Scientist: The target is a DUF3576 domain-containing protein from Pseudomonadota: MNRLLRFAILGSLAVSAAACSHHKGRPEADLAASKVTTIGVNAYLWRASLDTLSFMPLLQTDSNGGVIVTDWYVNPNVPTERMKVTVTVLDQDLRADALRVAALREVNRNGAWVSAPVQAATVQKLEDIILTRARDLRRAAVAN

The starting nanobody, numbered sequentially along its chain, is: EVQLVESGGGLVQAGGSLRLSCVASGITIIGDPLAWYRQPPGNERDWVATINPLFAKYADSVKGRFTVSRDNAKNTLYLQMNSLEPEDTATYYCWDEGHKIWGQGTLVTVSS

Predicted complex (target, then binder):
């Protein structure tokens, strides 16, 4: 325990506003947003969405608003195609209508990425996986 | 208690087929990015195939012969291996990228 750490702690407090995304550190004046997020959106849908999209780079995860935005992910079988996904958890209930999945698709035409239609089956597949995982996570938690 | 257990390995003649299974217990692999790797005798562990919620991808050496799939109801990853060659002889491992865990491996031996 070093007395010099008090100055670092004060500096940390200024950085703590930025570090709210990082650690569950000192209990003072933190984590209120986490509690609101837990209350405002279904925790199993949220976690299942993060896990299901983990193969894609994530640009934004806003647990308070229930939003996940991915970066572009190139189709490994068709390198001229890429997709970007947004997931929104809309409600506290574990229901199909509490989950919104949207996707963007682009194709590369001679070095330029051009918007292309997304197959409805692709979005439906992601919804089904997220819902199935969320229900499985809930089942495991209740069984324990 | 958390583990991946591969099965389905064995001795098979060239041109034959095997189906490997990787069963997860203590965790869910539904929706996880998953992979198969193999380690030939005396060599490094090589990537074979990856599957995520949207796509599957294969190493060039196995394209058209191997198929990765999953059964979410059984919490299981599969590798169907057809037209096996002696060069496919290896210990095969499953990998869960979501949980960062390896299975213990199952030996596949392809005889000429």
């Amino acid at each position: 325990m070093n007395r010099l750490l008090r100055f670092a702690i004060l500096g940390s407090l200024a950085v703590s506003a930025a570090a709210c995304s990082h650690h569950k550190g000192r209990p003072e004046a933190d984590l209120a947003a986490s509690k609101v997020t837990t209350i405002g959106v279904n925790a199993y849908l949220w976690r299942a969405s993060l896990d299901t999209l983990s193969f894609m780079p994530l640009l934004q995860t806003d647990s308070n608003g229930g939003v996940i935005v991915t970066d572009w992910y190139v189709n490994p079988n068709v390198p001229t195609e890429r997709m970007k996904v947004t997931v929104t958890v809309l409600d506290q209930d574990l229901r199909a209508d509490a989950l919104r999945v949207a996707a963007l698709r682009e194709v590369n035409r001679n070095g330029a990425w051009v918007s292309a239609p997304v197959q409805a089956a692709t979005v439906q597949k992601l919804e089904d996986i997220i819902l199935t995982r969320a229900r499985d996570l809930r089942r495991a938690a209740v069984a324990n | 208690e958390v583990q991946l257990v591969e099965s389905g390995g064995g001795l098979v003649q060239a041109g034959g087929s095997l189906r490997l299974s990787c069963v997860a217990s203590g965790i869910t692999i539904i929706g996880d990015p998953l992979a198969w790797y193999r380690q030939p005798p005396g060599n490094e562990r090589d990537w074979v195939a990856t599957i995520n919620p949207l796509f599957a991808k294969y190493a060039d050496s196995v394209k058209g012969r191997f198929t990765v799939s999953r059964d979410n109801a059984k919490n299981t990853l599969y590798l169907q291996m057809n037209s096996l060659e002696p060069e496919d002889t290896a210990t095969y491992y499953c990998w869960d990228e979501g949980h960062k865990i390896w299975g213990q491996g199952t030996l596949v031996t392809v005889s000429s």

Colleague: Every structure and outcome here reflects how a prediction model sees the interface, rather than a laboratory measurement.

Scientist: What does N52→H do in the binder's CDR2?

Colleague: It is expected to make a much weaker binder. N52 rests against target F55 and hydrogen-bonds to target Y73, whereas histidine yields no reliable pose. Its ring may not fit where the small amide does.

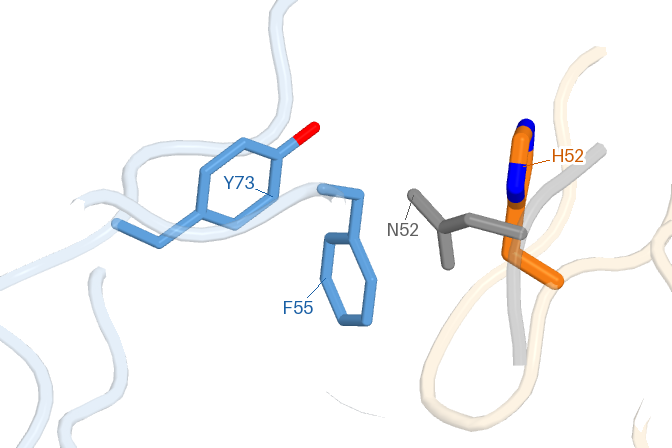
Binder N52→H near target F55 and Y73, with the old side chain gray, the new one orange and target residues blue. Each close-up shows one of several predicted models, with close polar atoms joined by dashes; some don't hold up in repeat predictions, and the text doesn't count them.

Scientist: And N52→M?

Colleague: A weaker binder is expected, again with an uncertain pose. Methionine is flexible, but it is longer and lacks the amide that may help position the loop.

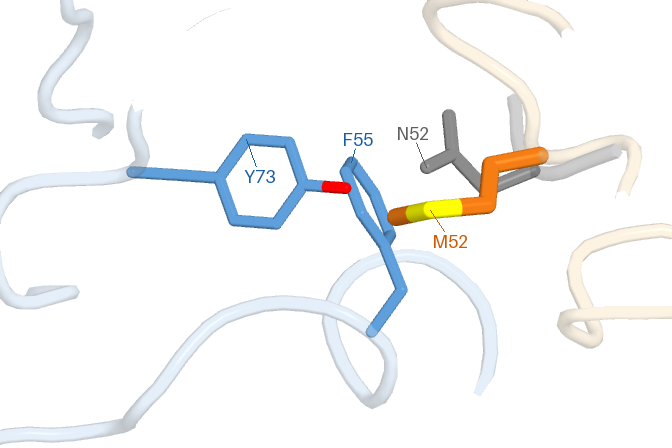
Binder N52→M overlaid on the earlier pose, beside target F55 and Y73.

Scientist: What about G31→Q/P53→L, across CDR1 and CDR2?

Colleague: That pair is predicted to bind far more weakly. G31 only grazes the target, while P53 lies against target T52 and F55, its backbone hydrogen-bonding to target K125. The variant cannot be placed confidently. Crowding or altered loop shape is plausible, but neither edit can be blamed alone.

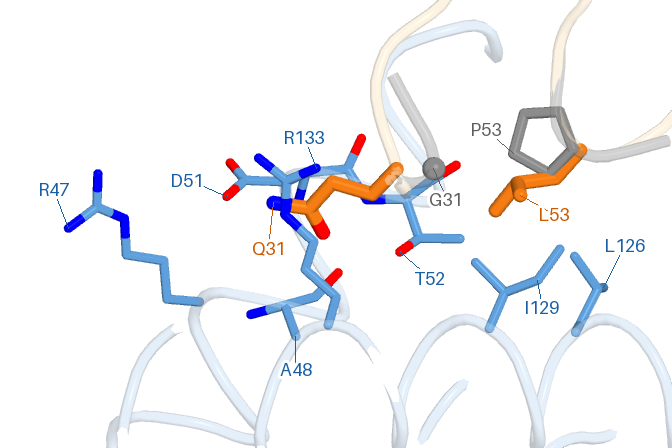
Binder G31→Q/P53→L overlaid on the earlier pose, near target D51, T52, I129 and R133.

Scientist: How does I30→R/G98→R fare?

Colleague: This is expected to be a stronger binder and becomes the reference for subsequent steps. In CDR1, R30 keeps isoleucine's contact with target T132 and backbone hydrogen bond to R133, while packing against target I129 instead of R133. In CDR3, where glycine had no steady partner, R98 forms a salt bridge with target D51, although it also touches the target's like-charged R133. The bridge may help, but the edits share the credit.

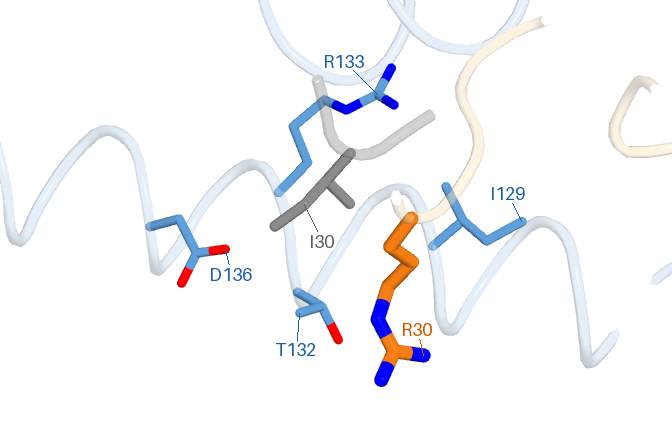
Binder I30→R beside target I129, T132, R133 and D136.

Scientist: What happens with P33→I in CDR1?

Colleague: Predicted binding is much weaker than the reference's. Proline sits against target F55, and isoleucine leaves no dependable pose. In this design, the loop may need proline's rigidity.

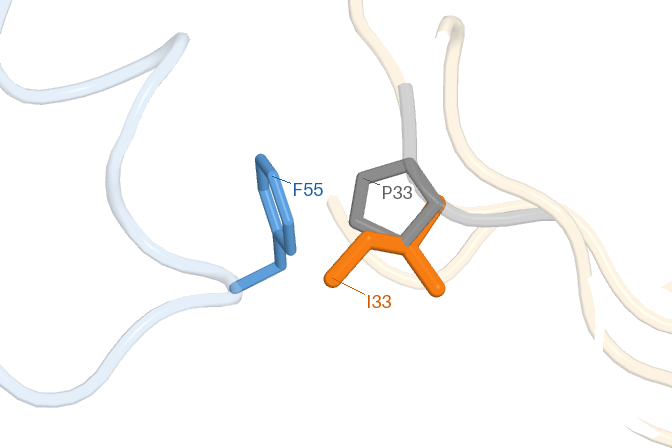
Binder P33→I overlaid on the earlier pose, beside target F55.

Scientist: And the binder edits N52→L/F55→W?

Colleague: Expect a far weaker binder. Leucine cannot reproduce N52's hydrogen bond to target Y73, and tryptophan enlarges a ring nestled against target Y73, N75, P76 and M83. Either could contribute, and the resulting pose is uncertain.

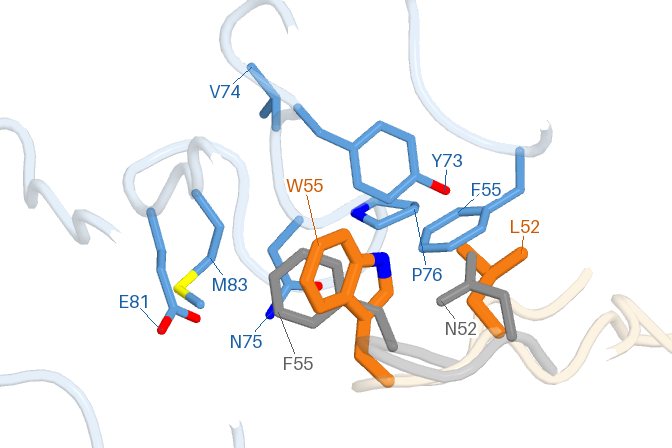
Binder N52→L/F55→W overlaid on the earlier pose, near target F55, Y73, N75, P76 and M83.

Scientist: What comes of A56→N in CDR2?

Colleague: A stronger binder is predicted, making this the reference. A56's backbone hydrogen-bonds to target N77, whereas N56 merely brushes target K125. Elsewhere, binder framework residues Y37 and W47 engage target N77, and binder R30 forms a salt bridge with target D136, though hydrogen bonds to target Y73 and K125 disappear. The benefit therefore seems indirect.

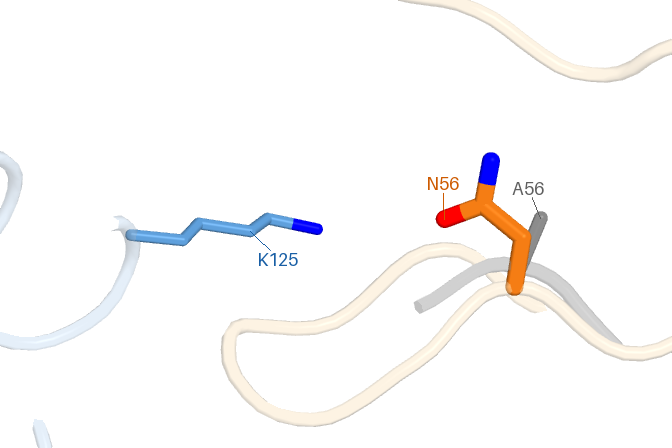
Binder A56→N near target K125, with the old binder overlaid on the new pose.

Scientist: What does P33→I do on this reference?

Colleague: Expected binding is about unchanged, so proline stays. Isoleucine also touches target F55, while the pose shifts, exchanging some contacts for others. Tolerance here apparently depends on the rest of the binder.

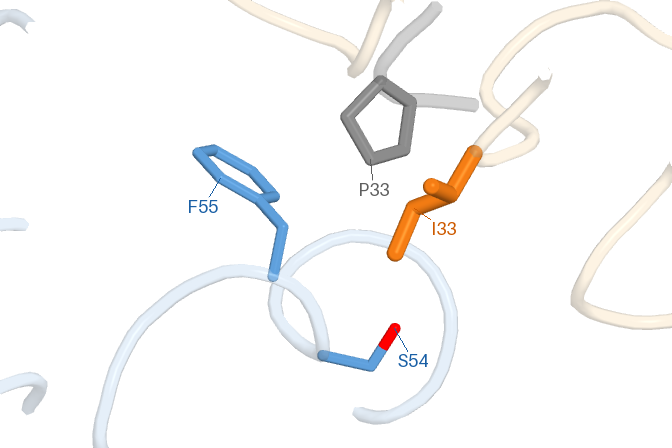
Binder P33→I beside target S54 and F55.

Scientist: How about P53→A?

Colleague: The variant is expected to be a weaker binder. Proline touches target T52, F55, L126 and I129, but alanine reaches only F55. The smaller side chain probably underfills this largely hydrophobic patch.

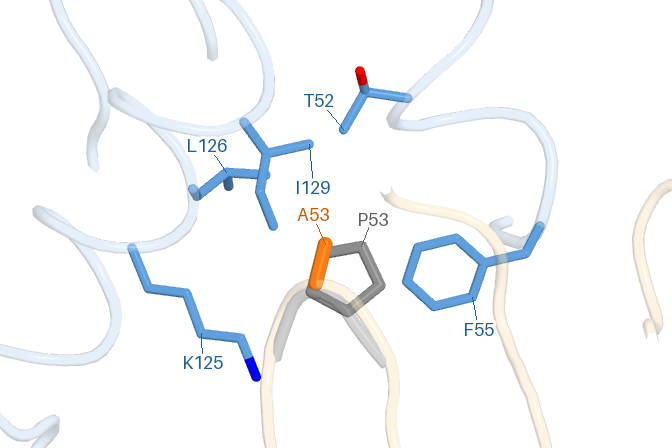
Binder P53→A among target T52, F55, K125, L126 and I129.

Scientist: And binder F55→L?

Colleague: It is predicted to bind about as well, and the reference stands. Phenylalanine meets target Y73 and N75, while leucine meets target M83 instead. An aromatic ring seems optional here.

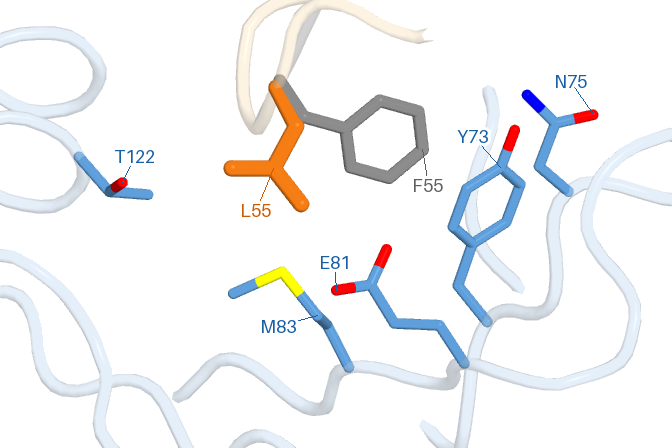
Binder F55→L near target Y73, N75 and M83.

Scientist: What does T50→Q do in CDR2?

Colleague: It gives a weaker binder in the prediction. Threonine skims target N75, and glutamine skims target Y73. However, binder Y37, W47 and L54 lose contacts with target N77, V78 and Y73 respectively, suggesting that the longer side chain disturbs its neighbours.

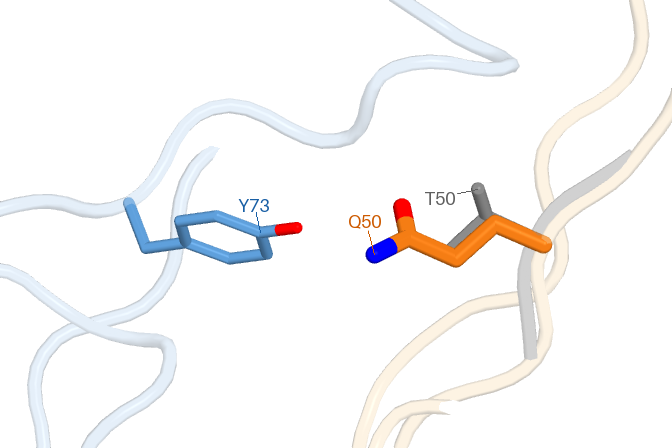
Binder T50→Q near target Y73, with the old binder overlaid on the new pose.

Scientist: What about R30→I/R98→G, restoring both starting residues?

Colleague: A much weaker binder is expected. I30 still touches target T132 but loses the bonds to target R133 and D136. G98 has no steady partner, and removing R98's possible repulsion with target R133 apparently does not compensate. This step cannot separate the two edits.

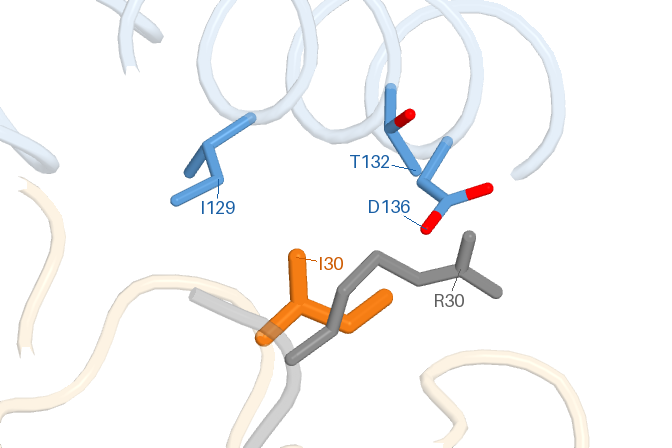
Binder R30→I beside target I129, T132 and D136.

Scientist: And R30→H alone?

Colleague: Predicted binding stays much the same, and R30 is retained. Histidine keeps the backbone hydrogen bond to target R133 but gives up target T132 and D136. That salt bridge therefore looks dispensable.

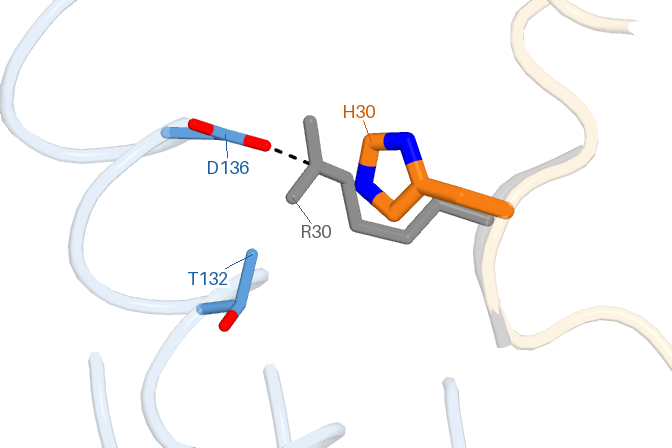
Binder R30→H beside target T132 and D136.

Scientist: What happens with D32→Y in CDR1?

Colleague: It is expected to be a stronger binder and becomes the reference. Aspartate's salt bridge with target R133 disappears, and tyrosine finds no steady partner. Binder R30 and P53 also lose contacts, but binder E97 and R98 gain hydrogen bonds to target Y73 and S54 respectively. Better seating of CDR3 may explain the gain.

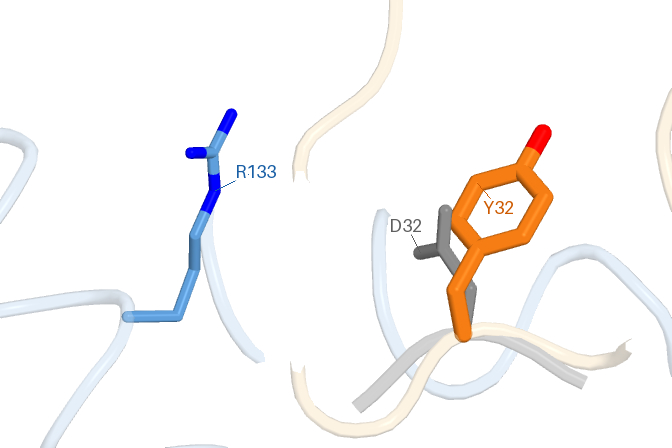
Binder D32→Y near target R133.

Scientist: How does T50→S fare?

Colleague: The prediction points to a weaker binder. Serine, like threonine, hardly reaches target N75, and also grazes target N77. Binder L54 loses target Y73 and L126, although binder P53 regains target I129. With both longer and smaller replacements disfavored, threonine's branched shape may support the loop.

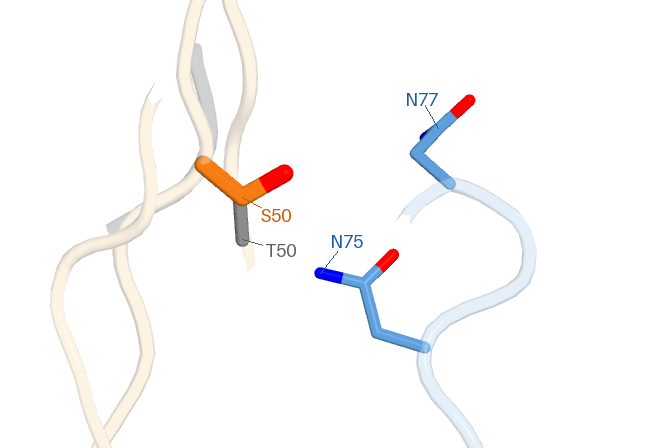
Binder T50→S near target N75 and N77.

Scientist: And R98→I?

Colleague: That is expected to be a far weaker binder. Arginine offers a salt bridge to target D51 and a hydrogen bond to target S54, whereas isoleucine merely rests against D51. The pose shifts, and binder P33 loses target F55. A nonpolar side chain seems poorly suited to this polar spot.

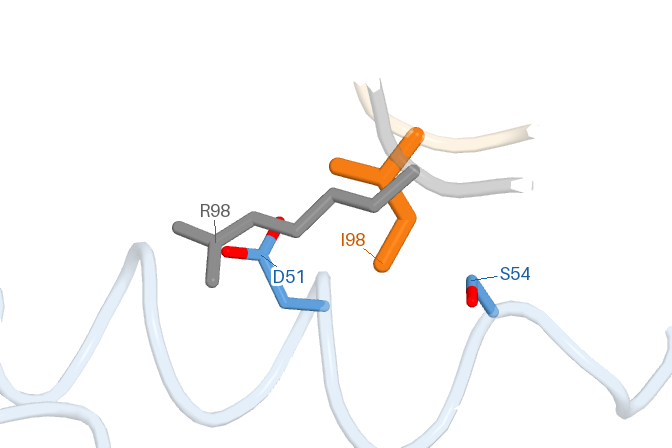
Binder R98→I near target D51 and S54, with the old binder overlaid on the new pose.

Scientist: Which design comes out best, and what does this target want?

Colleague: The best carries I30→R/D32→Y/A56→N/G98→R and is expected to be a much stronger binder than the start: EVQLVESGGGLVQAGGSLRLSCVASGITIRGYPLAWYRQPPGNERDWVATINPLFNKYADSVKGRFTVSRDNAKNTLYLQMNSLEPEDTATYYCWDERHKIWGQGTLVTVSS

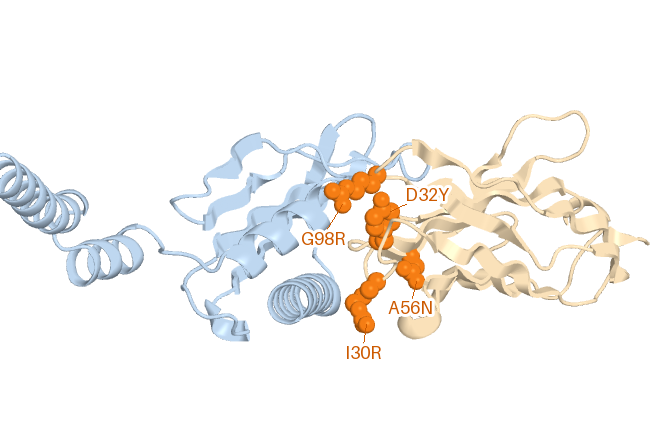
The final complex, with the target pale blue, the binder pale orange and side chains that differ from the start as orange spheres.

The predictions favor a snug, mostly hydrophobic core, with binder P33, N52, P53 and L54 around target F55, and L54 also reaching target M56, Y73, M83 and L126. Polar contacts surround it: binder R98 with target D51 and S54, binder E97 with target Y73, binder Y37 with target N77, and binder K57 with target E81.

On the binder, they favor a small amide at 52, proline at 53, threonine at 50 and a long, positive side chain at 98. Y32 and N56 appear to help indirectly. Position 30 tolerates histidine and 55 leucine, while isoleucine at 33 depends on context. The predictions argue against bulkier residues at 52, shrinking 53, resizing 50 or making 98 nonpolar.